# Mutations in a nanobody designed against alpha-N-arabinofuranosidase 2

The target was alpha-N-arabinofuranosidase 2 from Enterobacteriaceae.

Target sequence: MQTWPNPFIEQRADPYILHHEGQYYFIASVPEYDRLEIRRADSLEGLRSADEVVVWRKPDTGPMSQLIWAPELHWIDGKWYIYFAATHTQALDKLGMFQHRMFALECSDSDPLTGTWVEKGQIQTRSIPLRWMRPPLFTRENAGICGRKKPRISPVTRTCTCAKWKTRGR

Starting nanobody, numbered sequentially along the chain: EVQLVESGGGVVQPGGSLRLSCVASRITSSIFAMAWYRQTPGNQRDWLATILFNGLTLYADSVKGRFTVSRDNAKNTVYLQMNSLRPEDTALYYCRDLLGDYWGQGTLVTVSS

Every structure and outcome described here was computed, and none was measured.

Trial 1. Aspartate was put in place of Asn54, a CDR2 residue that rested against target Tyr33. The variant ranked far worse than the starting design and was dropped. It could not be placed reliably on the target. The two side chains are similar in size, so the added negative charge was the likely difficulty.

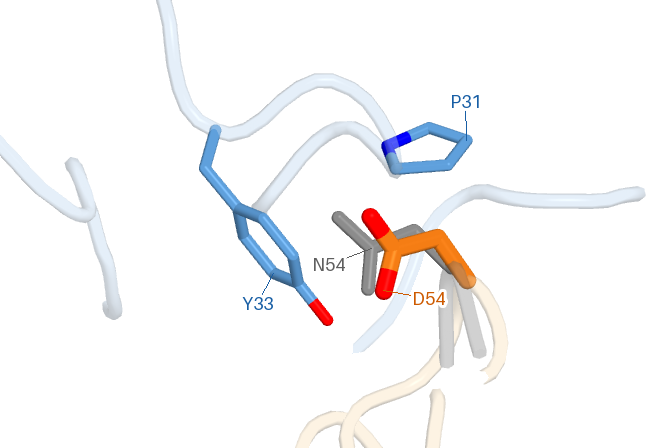
Aspartate in place of Asn54, overlaid on the earlier pose near target Pro31 and Tyr33, with the old side chain gray, the new one orange and target residues blue. Only one of the repeated predictions is pictured each time, with dashes for its possible hydrogen bonds; the discussion ignores those that don't recur across predictions.

Trial 2. This trial combined threonine in place of Ser30, aspartate in place of Phe32, tyrosine in place of Leu98 and glutamate in place of Tyr102. In CDR1, Ser30 had grazed target Ala13, and Phe32 had lain against target Ala13, Ser29 and Tyr33. In CDR3, Leu98 had brushed target Met97, while Tyr102 had no lasting contact. The combination ranked better and became the working design. In a shifted pose, Thr30 met target Ala13, and Asp32 hydrogen-bonded to target Tyr33, though close to the like charge of target Asp14. Tyr98 reached target Trp69, Met97 and Phe98 and bonded to the Phe98 backbone. The new hydrogen bonds may have helped, but no single mutation could be credited.

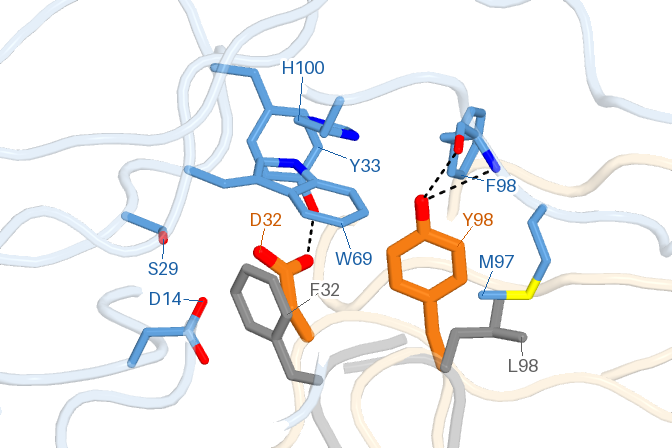
Aspartate in place of Phe32 and tyrosine in place of Leu98 near target Asp14, Tyr33, Trp69 and Phe98, with the old binder overlaid on the new pose.

Trial 3. Tyrosine was tried in place of Phe53, whose ring projected from CDR2 among target Gln11, Arg12, Ala13, Ser29, Val30, Pro31 and Tyr33. The result ranked worse and was not kept. Tyr53 retained only the Gln11 contact and a backbone hydrogen bond to target Tyr33, suggesting that the added hydroxyl kept the ring from settling into this pocket.

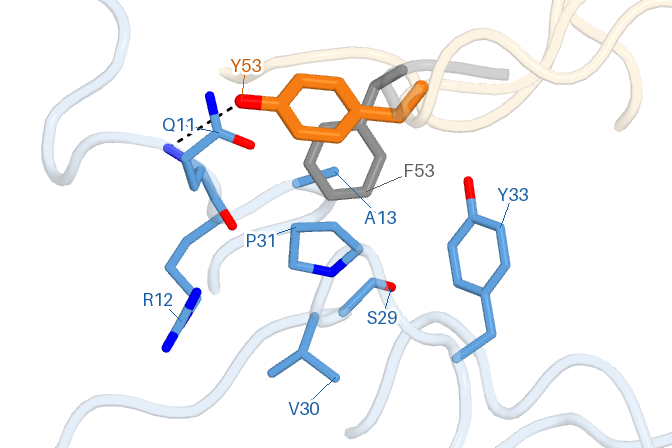
Tyrosine in place of Phe53, with target Gln11, Ala13, Pro31 and Tyr33.

Trial 4. The variant carried leucine in place of Ile27, aspartate in place of binder Ser29, methionine in place of Leu56 and valine in place of Tyr98. Ile27 and Leu56 had only skimmed target Arg148 and Gln90, respectively, and Ser29 had touched target Pro15. Tyr98 had engaged target Trp69, Met97 and Phe98. Ranking far worse, the set was discarded. No dependable pose emerged. Valine lacks the reach and hydroxyl of tyrosine, but the other mutations could also have been responsible.

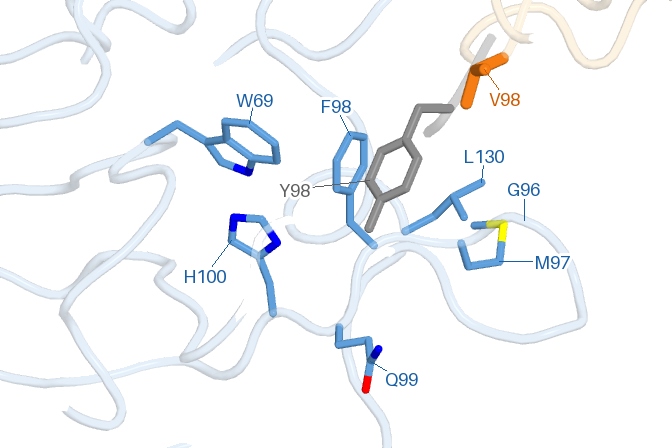
Valine in place of Tyr98, with target Trp69, Met97 and Phe98.

Trial 5. Tryptophan went in place of Asn54, which now touched target Pro31 and Tyr33 and hydrogen-bonded to the Pro31 backbone. This ranked far worse, leaving the working design unchanged. The binder's position was too uncertain to assign contacts. A bulky indole probably could not reproduce the fit of the small amide.

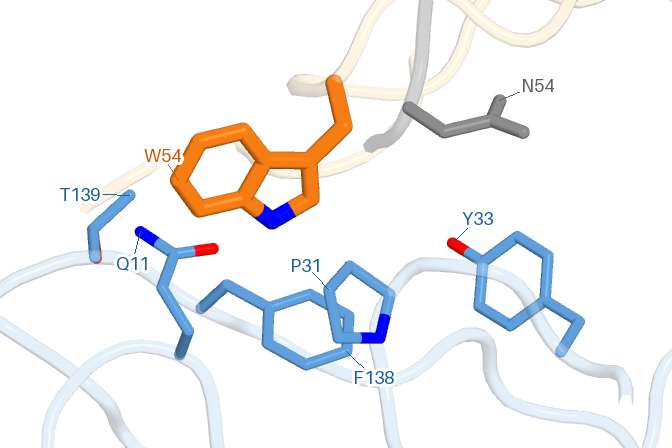
Tryptophan in place of Asn54, with target Gln11, Pro31 and Tyr33.

Trial 6. Isoleucine was put in place of Leu99, a CDR3 residue that leaned on target Leu130. The design ranked better, and the mutation was carried forward. The pose shifted, with Ile99 against target Trp69 and Ala70, while a salt bridge from binder Asp97 to target Arg134 disappeared. Branching closer to the backbone may have suited the nonpolar surface around Trp69.

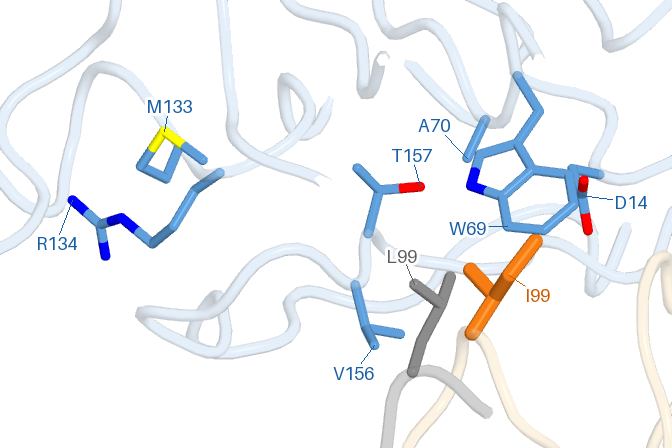
Isoleucine in place of Leu99, with target Trp69, Ala70 and Arg134.

Trial 7. Leucine was tested in place of Asn54, which still lay against target Pro31 and Tyr33 and bonded to the Pro31 backbone. The variant ranked far worse and was set aside. It adopted a different pose, in which Leu54 contacted target Gln11, Ala13, Ser29, Val30, Pro31 and Tyr33. These residues had surrounded binder Phe53, so the nonpolar leucine may have competed for that pocket, besides lacking the amide's hydrogen bond.

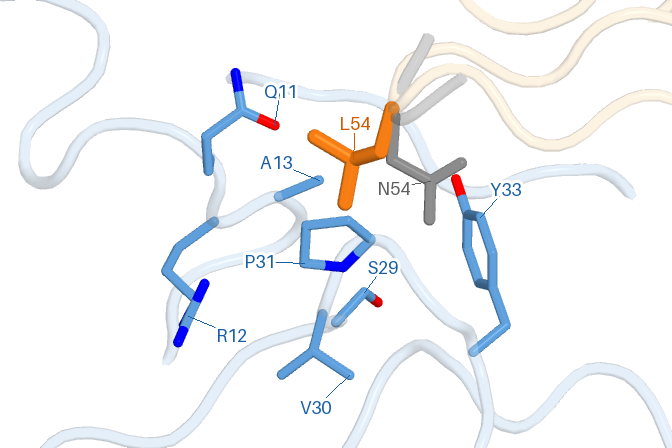
Leucine in place of Asn54 near target Ala13, Pro31 and Tyr33, with the old binder overlaid on the new pose.

Trial 8. Tyrosine in place of Phe53 was paired with arginine in place of Gly100. Phe53 had filled the pocket lined by target Ala13, Val30, Pro31 and their neighbors, whereas Gly100 in CDR3 had no regular partner. The pair ranked far worse and was rejected. The pose moved, Tyr53 again held only target Gln11 and Tyr33, and Arg100 came marginally into contact with target Arg131. Poorer pocket filling and neighboring positive charges could both have contributed.

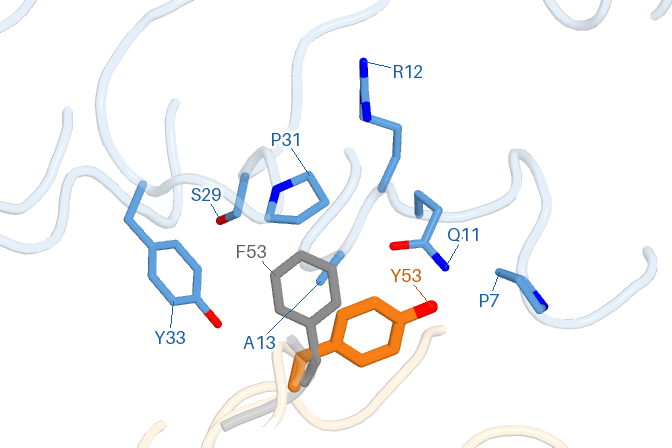
Tyrosine in place of Phe53, with target Gln11, Arg12, Ala13 and Tyr33.

Trial 9. Asparagine went in place of Asp32, and serine in place of Gly100. Asp32 had touched target Ala13, Asp14 and Tyr33 and hydrogen-bonded to target Ser29 and Tyr33; Gly100 had made no consistent contact. This variant ranked better and took over as the working design. Asn32 formed hydrogen bonds with target Asp14 and Tyr33 and also reached target Trp69, while Ser100 merely grazed target Lys150. Exchanging charge repulsion for a hydrogen bond at Asp14 was the likeliest explanation, although the mutations were not tested separately.

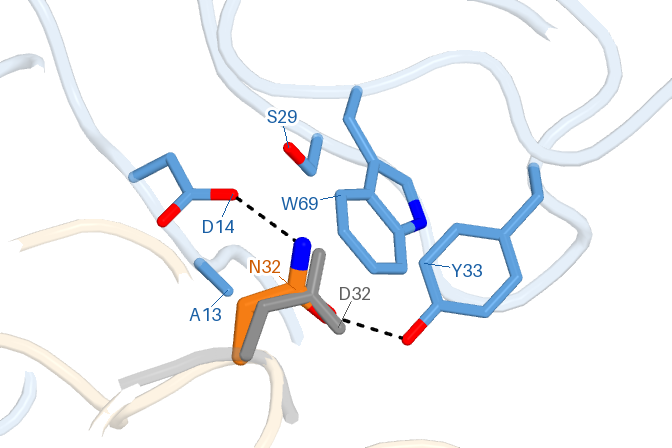
Asparagine in place of Asp32, with target Asp14, Tyr33 and Trp69.

Trial 10. Tyrosine was introduced in place of Asn32, which sat among target Ala13, Asp14, Tyr33 and Trp69. The outcome was a far worse ranking, and asparagine stayed. No reliable complex was obtained. The large ring presumably could not preserve the amide's bonds to Asp14 and Tyr33, although size alone was an incomplete explanation, since phenylalanine had occupied this position in the starting pose.

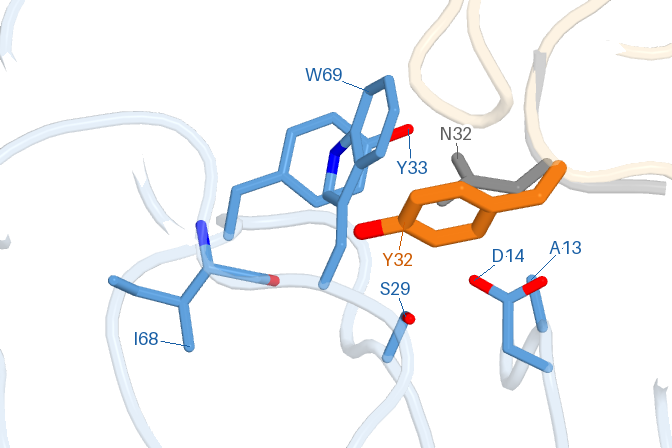
Tyrosine in place of Asn32, overlaid on the earlier pose near target Asp14, Tyr33 and Trp69.

Trial 11. The mutations were serine in place of Thr28, serine in place of Thr30, tyrosine in place of Phe53 and leucine in place of Tyr98. Both threonines had lightly touched the target's N-terminal loop, Phe53 had occupied its pocket, and Tyr98 had covered target Trp69, Met97 and Phe98. The ranking was about the same, and the working design was retained. Ser30 remained peripheral, Tyr53 lost much of the pocket but hydrogen-bonded to target Gln11, and Leu98 kept target Met97 and Phe98. New hydrogen bonds, between the backbones of Ser28 and target Phe8 and from binder Asn76 to target Asn6, may have offset the losses.

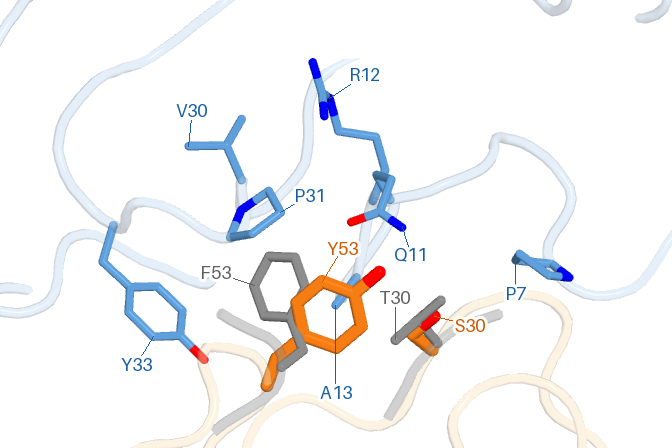
Tyrosine in place of Phe53 and serine in place of Thr30, with target Pro7, Gln11, Pro31 and Tyr33.

Trial 12. Threonine was put in place of Ile99, which rested on target Trp69. The two designs ranked about equally, and isoleucine was kept. Thr99 made only glancing contact with target Asp14 and Leu130. Packing on Trp69 from this position therefore seemed dispensable, and the branched shape shared by threonine and isoleucine may have mattered more.

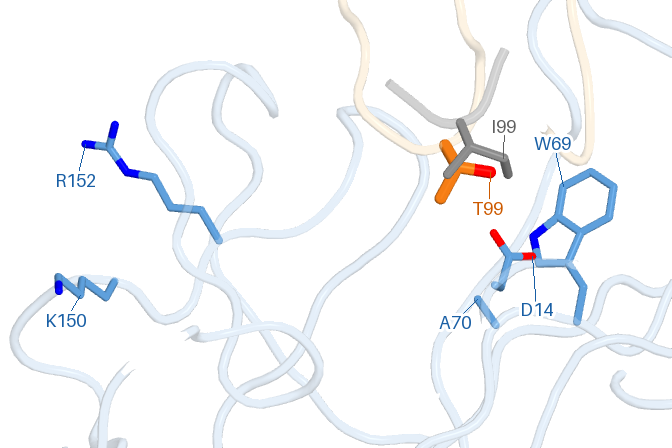
Threonine in place of Ile99, with target Asp14, Trp69 and Ala70.

Trial 13. Serine was tried in place of Leu58, a CDR2 residue lying against target Leu92 and Phe98. The mutation ranked better and joined the working design. Ser58 scarcely reached Leu92, but binder Trp47 gained contact with target Leu95, Thr50 with target Leu92, and the Phe53 backbone bonded to target Tyr33. The smaller side chain may have let the surrounding surface settle closer.

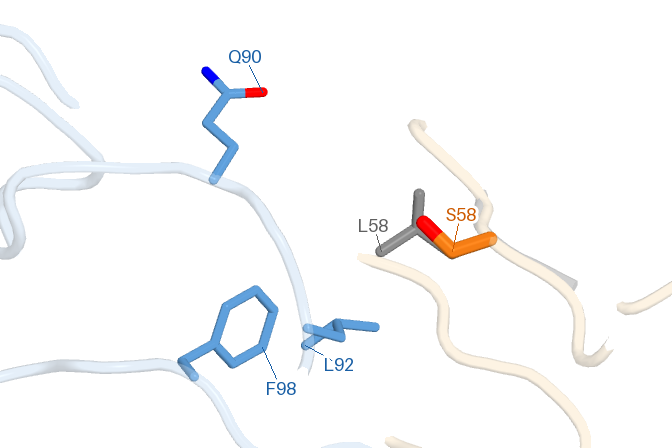
Serine in place of Leu58, with target Gln90, Leu92 and Phe98.

Trial 14. This trial combined asparagine in place of Thr28, isoleucine in place of Asn32, serine in place of Tyr98 and arginine in place of Ser100. Thr28 had shared a backbone hydrogen bond with target Phe8, and Asn32 had bonded to target Asp14 and Tyr33. Tyr98 had touched target Gly96 and Phe98, while Ser100 had no persistent contact. The variant ranked far worse and was abandoned. It yielded no trustworthy pose, plausibly because the amide at 32 and the ring at 98 were removed together.

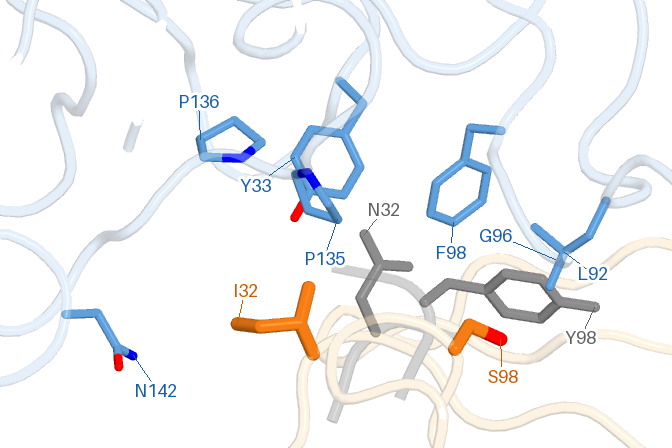
Isoleucine in place of Asn32 and serine in place of Tyr98, with target Tyr33, Gly96 and Phe98.

Trial 15. Serine went in place of Thr30, and leucine in place of Tyr98. Thr30 had skimmed target Pro7, Arg12, Ala13 and Asp14; Tyr98 had lain on target Gly96 and Phe98, bonding to the Gly96 backbone. The pair ranked worse and was not adopted. Ser30 stayed marginal, and Leu98 touched target Met97 and Phe98. As the pose shifted, binder Ala33, Thr50 and Phe53 lost contact with target Trp69, Leu92 and Val30, respectively. Loss of the tyrosine's hydrogen bond was a possible cause, but it was not isolated.

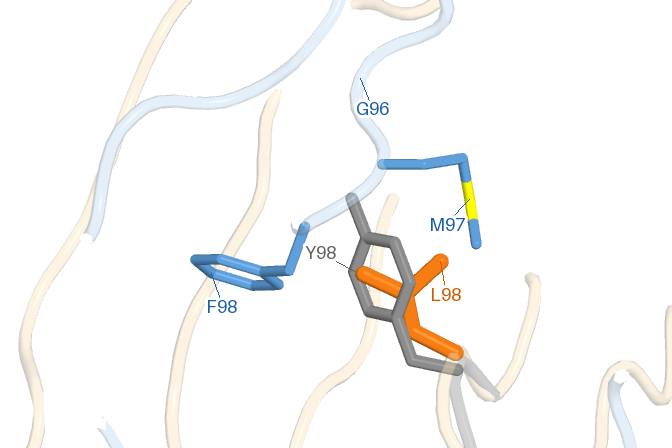
Leucine in place of Tyr98 near target Gly96, Met97 and Phe98, with the old binder overlaid on the new pose.

Trial 16. Tyrosine in place of Ala33 accompanied alanine in place of Phe53. Ala33 in CDR1 had touched target Trp69, and Phe53 had contacted target Ala13, Ser29, Val30, Pro31 and Tyr33. The variant ranked far worse, so the working design stood. In a shifted pose, the new tyrosine met target Trp69 and Phe98 and bonded to the Phe98 backbone, but Ala53 only brushed target Tyr33. The gains apparently did not compensate for the emptied pocket and for contacts lost by binder Asn32 and Thr50.

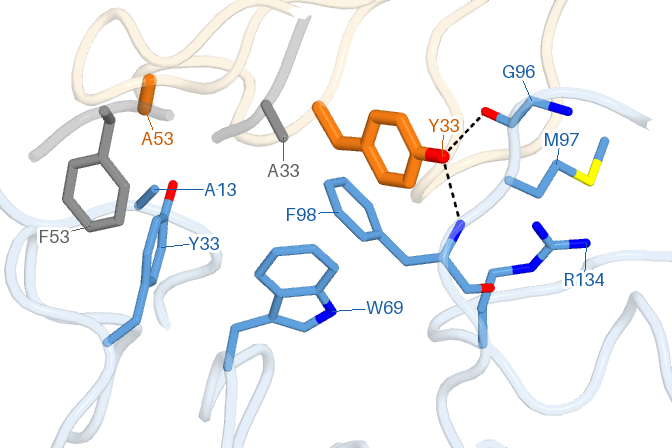
Alanine in place of Phe53 and tyrosine in place of Ala33, with target Ala13, Tyr33, Trp69 and Phe98.

The best design was the one from trial 13, which ranked far better than the start and had a confidently predicted interface. It differed from the starting nanobody by Thr30, Asn32, Ser58, Tyr98, Ile99, Ser100 and Glu102.

Final sequence: EVQLVESGGGVVQPGGSLRLSCVASRITSTINAMAWYRQTPGNQRDWLATILFNGLTSYADSVKGRFTVSRDNAKNTVYLQMNSLRPEDTALYYCRDYISDEWGQGTLVTVSS

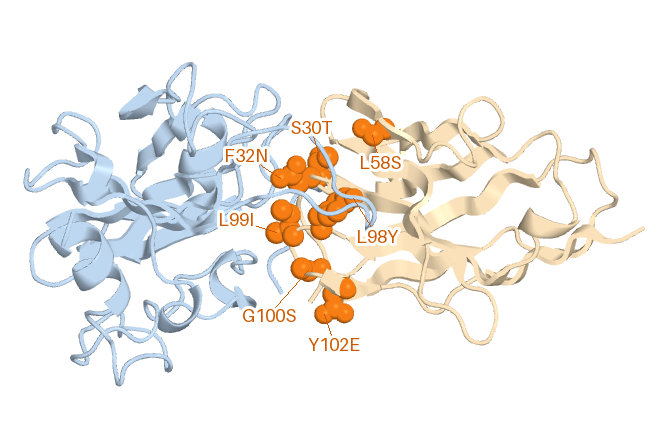
The whole final complex, with the target pale blue, the binder pale orange and side chains that differ from the start as orange spheres.

The predictions favored an interface carried by binder positions 32, 53, 54 and 98. At 32, they favored a neutral amide that bonded to target Asp14 and Tyr33. At 53, phenylalanine best filled the pocket around target Ala13, Val30 and Pro31, and at 54, asparagine bonded to the Pro31 backbone. At 98, tyrosine offered both a ring against target Phe98 and a hydroxyl for the nearby backbone, although this evidence came only from combined mutations. In support, serine was preferred to leucine at 58, and isoleucine or threonine served at 99.

The choices to avoid were aspartate, leucine or tryptophan at 54, tyrosine at 32, and probably a negative charge beside target Asp14. Variants that replaced Phe53 or Tyr98 at best held level, so the predictions favored keeping both rings.